The target is a FIST domain-containing protein from Pseudomonadota.

Target sequence: MLHTTLISPHPETPTFLLTCTHTLQRTVIDPIHPAAVQDALGSQHLDLILLTAATELTLAAAEILHHRTGAPVLASNTLNETALPVARYLTDGEVVGLGPLAQTIYIPEGDIMCYALGSEGLLFTGPLFAGGATKHKANRTAIAKLGILPPDTTTHGGSTQGLPLGPLLEK

Starting binder sequence: MRKLTRERILEVRLFLLLAEKYPDHLMELMARIIAAEDDEEAREIFETFTPEEQEQIREFFARLREALEEARREAGQ

Computed backbone of the complex, before any changes:
């Protein structure tokens, strides 16, 4: 079971801390305030840093947090490696262990890497749905790739914290 | 200038590190200045702050400038 905590709200890349309640593995998605992440961790170890999107803020915060904690940074292989020393690049459809397994889902429109945890009914989308449904139309790739997931999948990202996936895709 | 470059990432990284030494409310004041549409609006917003807040913001950016210059000297050899 994966406990999910919002650490830093943001309209596009909110920060989530994930704790596997069985293994106690801790993963942060889209850090933007390193001190806020460290405050939430207390003395606990950080095992992994995941990016859904490369922005000035996520890249800067991930680098700081990596240097302070030693946690590897994983991001889409489309990331310009001169912008961030990344421990490992991810491809579409790859599996990442957070305790539970996450599958990567790459959305080329916006250069976004989503992380789907099927066993937990969770999906992390970063900026994919930022601006809300009325200002953002689901793109063709998102409908095709995410539409195969259960429509009641709990979706976390910009403007979409804890929302069911089905209505966000508006099929 | 505001593109995703290694220099811009360094600037944001130094900003985040320095920001940890200042109260959160000062960061909110800076965010309001940054969100301004132009320099005149930014100045008008800044002038509404207390003299103490204004001095803290000046100190912050002076220290950020020094950190950036030092980082560039070390990288440029």
């Amino acid at each position: 079971m994966l406990h999910t905590t919002l650490i830093s709200p943001h309209p596009e890349t909110p920060t989530f801390l994930l704790t596997c309640t069985h293994t106690l593995q801790r993963t942060v998605i889209d850090p933007i305030h390193p001190a806020a992440v460290q405050d939430a961790l207390g003395s606990q170890h950080l095992d992994l840093i995941l990016l859904t999107a490369a922005t000035e803020l996520t890249l800067a915060a991930a680098e700081i947090l990596h240097h302070r904690t030693g946690a590897p940074v994983l991001a889409s292989n489309t990331l310009n490696e001169t912008a961030l020393p990344v421990a490992r690049y991810l491809t579409d459809g790859e599996v990442v262990g957070l305790g539970p397994l996450a599958q990567t889902i790459y959305i080329p429109e916006g250069d976004i890497m989503c992380y789907a945890l099927g066993s937990e009914g969770l999906l992390f989308t970063g900026p994919l749905f930022a601006g809300g449904a009325t200002k953002h139309k689901a793109n063709r790739t998102a409908i095709a790739k995410l539409g195969i997931l259960p429509p009641d999948t709990t979706t976390h990202g910009g403007s979409t914290q804890g929302l069911p996936l089905g209505p966000l895709l508006e099929k | 200038m505001r593109k995703l470059t290694r220099e811009r990432i360094l600037e944001v990284r130094l900003f985040l590190l320095l920001a940890e030494k200042y109260p959160d409310h000062l960061m909110e004041l800076m965010a309001r200045i940054i969100a301004a549409e132009d320099d005149e609006e930014a100045r008008e917003i800044f002038e509404t702050f207390t003299p103490e807040e204004q001095e803290q913001i000046r100190e912050f950016f002076a220290r950020l400038r020094e950190a950036l210059e030092e980082a560039r000297r070390e990288a440029g050899q």

Every structure and outcome described here is a computed prediction, and none rests on a binding experiment.

## Candidate 1

R8Y, in the binder's first helix, leaves predicted binding essentially unchanged, so the starting design remains the current lead. Arginine lies against target E56 and forms a salt bridge with it, whereas tyrosine keeps only the packing. This charge pair therefore appears dispensable.

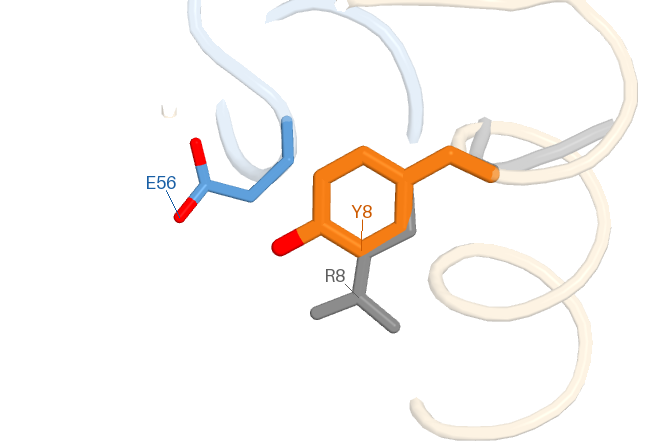
R8Y beside target E56, with the old side chain in gray, the new one in orange and the target in blue. In every panel, a dashed line is a polar contact in that particular model; only those that persist from model to model count as bonds in the text.

## Candidate 2

R8K+I9Y+L17V+E20Y, all in helix 1, is far inferior by the score. In the current lead, binder I9 rests on target L59 and A60, and binder L17 on target I64, while binder R8 and E20 pair with target E56 and R68, respectively. The candidate cannot be placed reliably on the target, so crowding at position 9 and loss of the charge at position 20 are only possible causes.

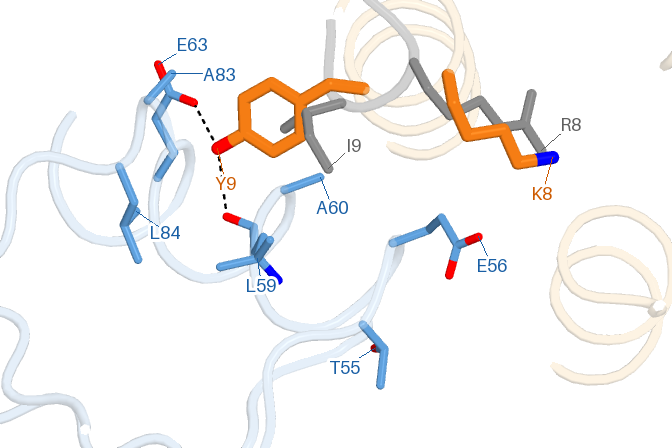
I9Y and R8K with target residues including E56, L59 and A60.

## Candidate 3

On its own, M27F in helix 2 is expected to hurt binding. Methionine has no stable partner, whereas phenylalanine reaches target H33, and the binder shifts. Binder F15, L16 and E28 gain contacts with target L57, P34 and P9, respectively, but binder I9 leaves target L59 and A60, and binder R13 stops packing against target E63. The gains apparently do not repay these losses along helix 1.

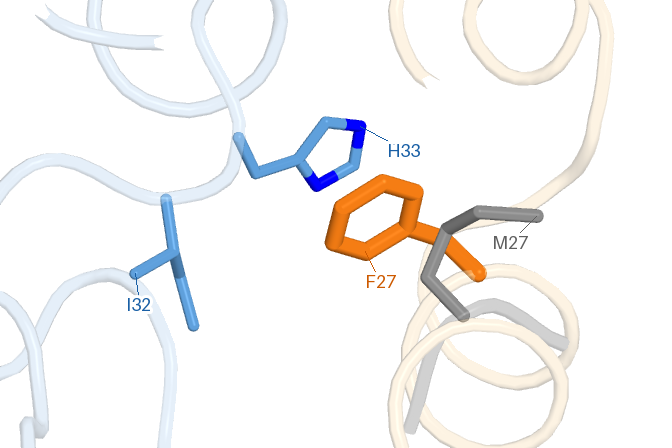
M27F near target I32 and H33, with the old binder laid onto the new pose.

## Candidate 4

Predicted binding is sharply reduced by K3F+R8L+I9R+E20H. Binder K3, in the opening loop, only grazes target E56, but the other mutations remove the charges that pair with target E56 and R68 and put arginine where isoleucine meets target L59 and A60. A charge plausibly suits that nonpolar patch poorly, although no dependable binding mode emerges to show it.

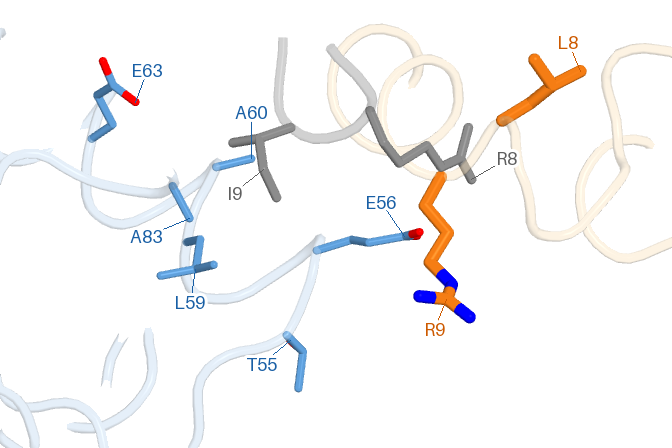
I9R and R8L laid onto the earlier design's pose, near target E56, L59 and A60.

## Candidate 5

R6H+R8L+I9K+E20W is expected to hurt binding severely. It replaces the helix 1 residues that form salt bridges from positions 6, 8 and 20 to target E63, E56 and R68, and again puts a charge at position 9. The modelled complex is too uncertain to reveal new contacts, and no single mutation can be blamed.

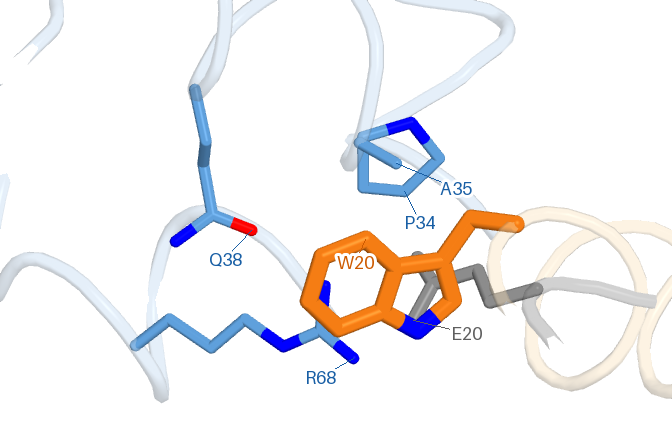
E20W laid onto the earlier design's pose, near target P34, A35, Q38 and R68.

## Candidate 6

L4I+R13K+M27F is superior by the score and becomes the current lead. In the opening loop, binder I4 keeps leucine's contacts with target T55 and E56 but not, in this model, those with A54 and L59. Binder K13 preserves arginine's packing on target A60, E63 and I64 and its salt bridge to E63. Binder F27 gains target H33, and binder L16 gains target P34.

Unlike in candidate 3, binder I9 keeps its partners. The accompanying mutations may let the aromatic ring engage without dislodging helix 1, though neither is tested alone.

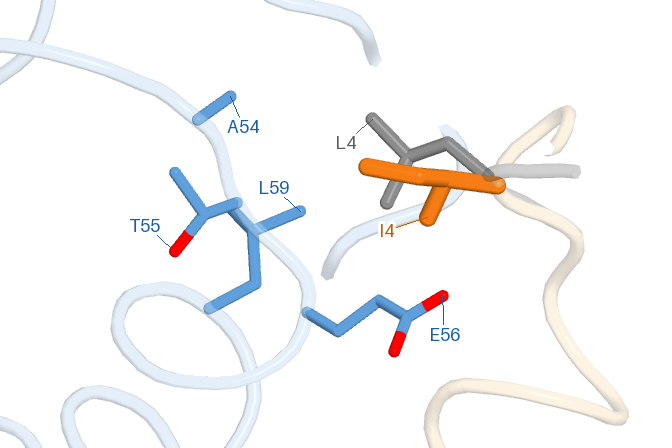
L4I beside target A54, T55, E56 and L59.

## Candidate 7

With R6H+I9Q+F15L, predicted binding is greatly reduced. Binder position 6 loses its salt bridge to target E63, and position 15 its light touch on target L57. Glutamine at position 9 merely brushes target L59, T82 and A83, and binder K13 no longer packs against target A60 and E63. A polar residue seems a poor replacement for isoleucine here, although the lost salt bridge may also matter.

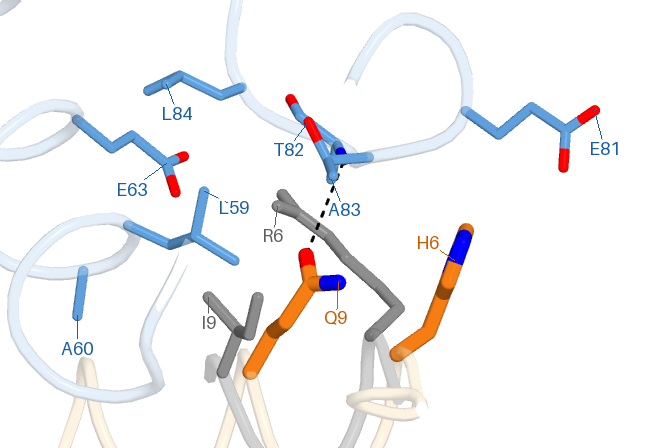
I9Q and R6H with target residues including L59, A60, E63 and A83.

## Candidate 8

The single mutation L16I improves predicted binding and is carried forward. Both side chains reach from helix 1 to target P34, A60, A61 and I64, while binder E20 now adds a hydrogen bond to the backbone of target A35. The β-branched isoleucine may fit this nonpolar surface in a way that seats the next helical turn better.

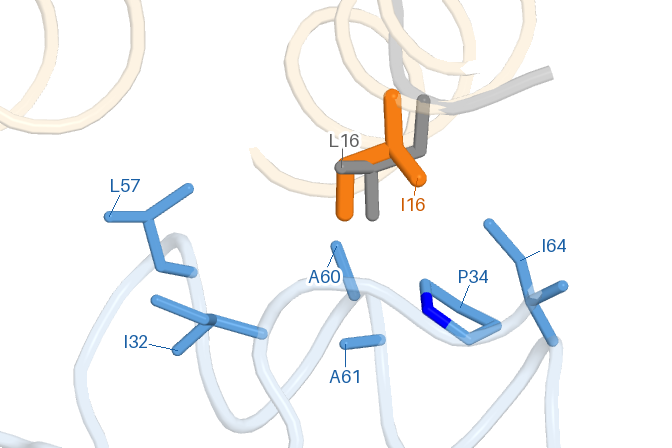
L16I among target residues including P34, A60, A61 and I64.

## Candidate 9

M30A, in helix 2, is far inferior to the current lead by the score. Neither residue makes a lasting contact with the target, so the interface does not explain the result. Methionine might instead support the binder's own fold.

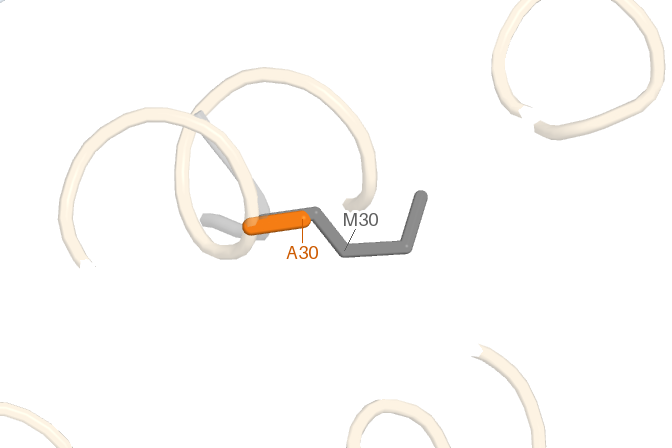
M30A, with no target residue close enough to be drawn.

## Candidate 10

I4Y+L17R+A31Y is expected to hurt binding. Binder Y4 contacts target T55, E56 and L59, as I4 does in the current lead, and binder Y31 turns a marginal contact into packing on target E56 and L57, with a hydrogen bond to E56. Binder R17 still meets target I64 but brings a positive charge close to target R68.

Elsewhere, binder I9 and I16 gain packing, while binder R8, F15 and R32 lose theirs on target E56, L57 and P11. Repulsion and these losses may together outweigh the gains.

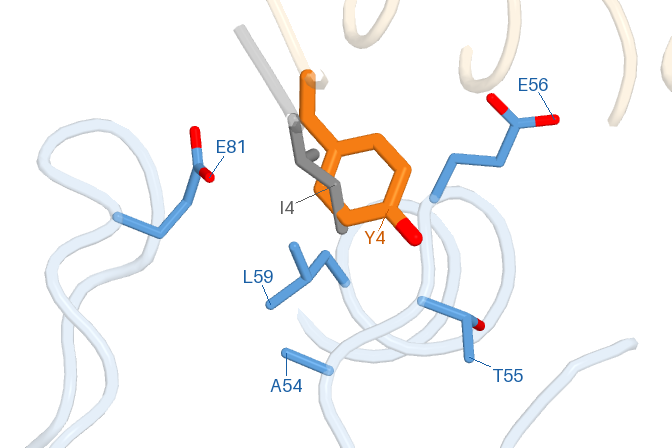
I4Y with target residues including T55, E56 and L59.

## Candidate 11

R2K+E20H+D24I+A35Y greatly reduces predicted binding. In the current lead, binder R2, D24 and A35 only skim the target, whereas binder E20 holds both target R68 and the backbone of target A35. Losing this glutamate is thus a reasonable suspect, but the candidate has no trustworthy pose against which to check the idea.

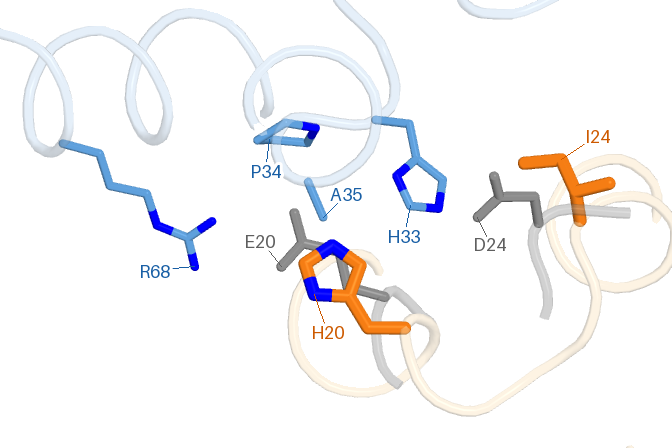
E20H and D24I near target H33, P34, A35 and R68.

## Candidate 12

By the score, R2Q+K13E+F27G+E28R is markedly inferior. Binder E13 keeps lysine's packing but faces target E63 with a like charge in place of a salt bridge. Glycine gives up the ring's contacts with target I32 and H33, binder R28 loses target P9, and binder Q2 loses a faint contact with target E56. The binder shifts, and its V12 and F15 leave target L57. Repulsion and the loosening of helix 2 probably both contribute.

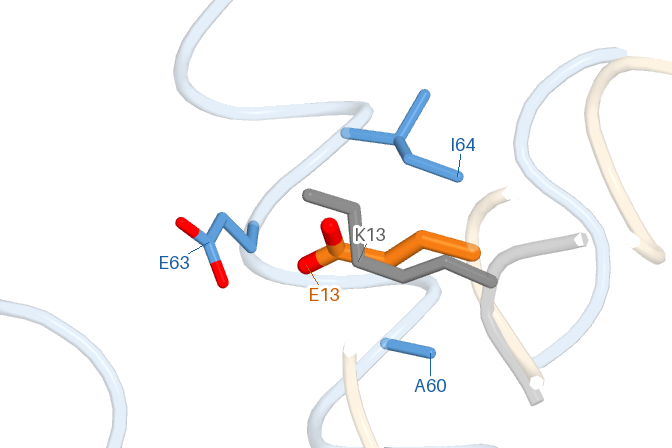
K13E beside target A60, E63 and I64.

## Candidate 13

I4L+L17V+F27M+R32E, which restores two starting residues, is expected to hurt binding greatly. Binder L4 regains target A54, binder V17 stays on target I64, and binder R6 gains a hydrogen bond to the backbone of target A83. However, binder position 27 loses target I32 and H33, and position 32 loses target P11. Helix 1 also gives up packing on target L57 and A61, which suggests that the two helices help to seat each other.

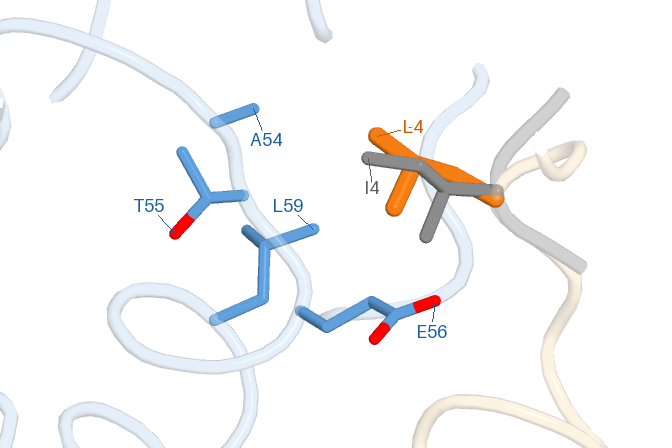
I4L beside target A54, T55, E56 and L59.

## Candidate 14

For L17F+F27H+E28K, predicted binding is much reduced. Binder F17 retains the contact with target I64, but binder H27 loses target I32 and scarcely reaches H33, and binder K28 loses target P9. The hydrogen bond from binder E20 also disappears, as does packing by binder F15 and R32. Histidine, smaller and more polar, may be an inadequate substitute for phenylalanine, though its effect is not isolated.

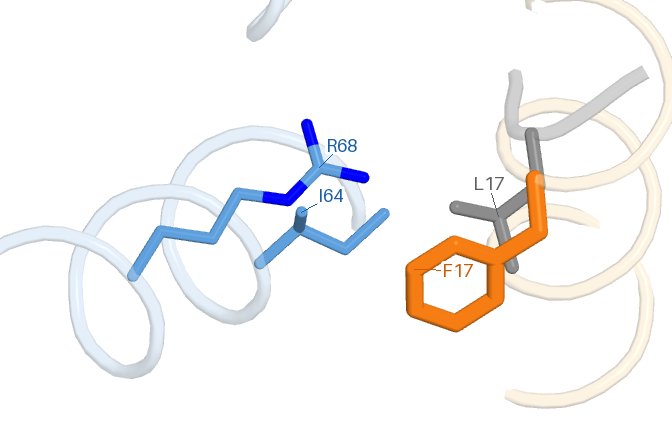
L17F near target I64 and R68.

## Candidate 15

D24S+A35S+E37D+Q77R is expected to help binding, and all four mutations are kept. At binder position 35 in helix 2, alanine only grazes target H10 and L57, whereas serine forms a hydrogen bond with H10. Position 24 remains in marginal contact with target H33, and loop positions 37 and 77 have no stable target partner before or after. The small hydroxyl group offers the most visible explanation, but the gain belongs to the set.

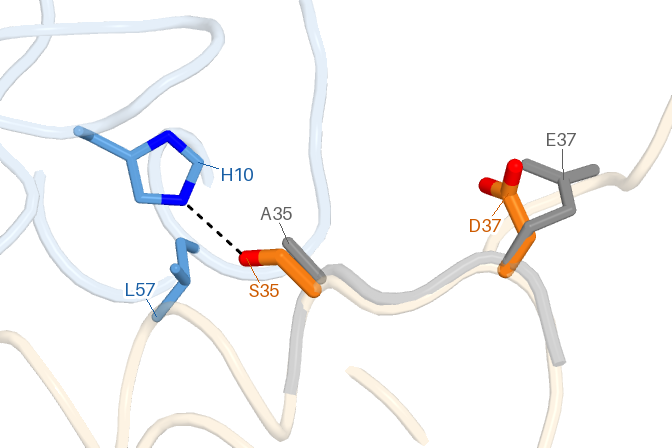
A35S and E37D with target H10 and L57.

## The final design and what the predictions favor

Candidate 15 is the best design overall. It carries L4I+R13K+L16I+D24S+M27F+A35S+E37D+Q77R, has a confidently modelled interface, and is far superior to the start by the score.

Final binder sequence: MRKITRERILEVKLFILLAEKYPSHLFELMARIISADDDEEAREIFETFTPEEQEQIREFFARLREALEEARREAGR

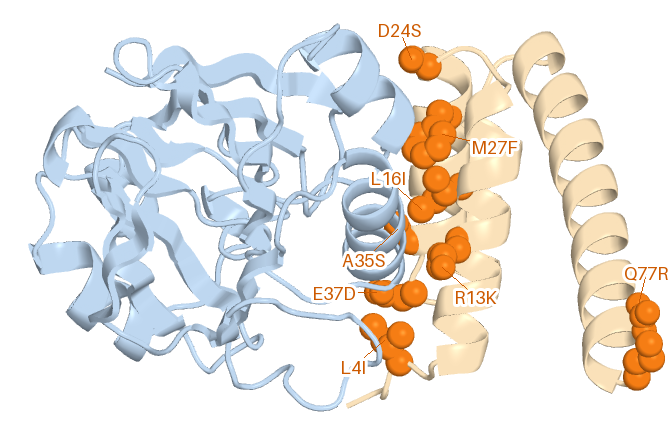
The final complex, with the target in pale blue, the binder in pale orange and side chains that differ from the start as orange spheres.

The predictions favor a nonpolar face on helix 1, where binder I9, V12, F15, I16 and L17 cover target P34, L57, L59, A60, A61 and I64, with isoleucine preferred to leucine at position 16. Complementary charges border this face: binder R6 and K13 pair with target E63, and binder E20 with target R68. Binder I4 adds packing around target T55 and E56, and position 8 tolerates tyrosine in place of its charge.

On helix 2, the favored design reaches the target's loops through F27 on target I32 and H33, E28 and R32 on target P9 and P11, and a small hydrogen-bonding S35 at target H10. The phenylalanine is favored only in a setting where helix 1 stays seated.

The predictions argue against trimming binder M30 to alanine, despite its lack of steady target contacts. Less certainly, because the evidence comes from combined mutations, they also disfavor polar, charged or bulky residues at binder position 9, replacement of E20 or an established F27, and like charges beside target E63 or R68.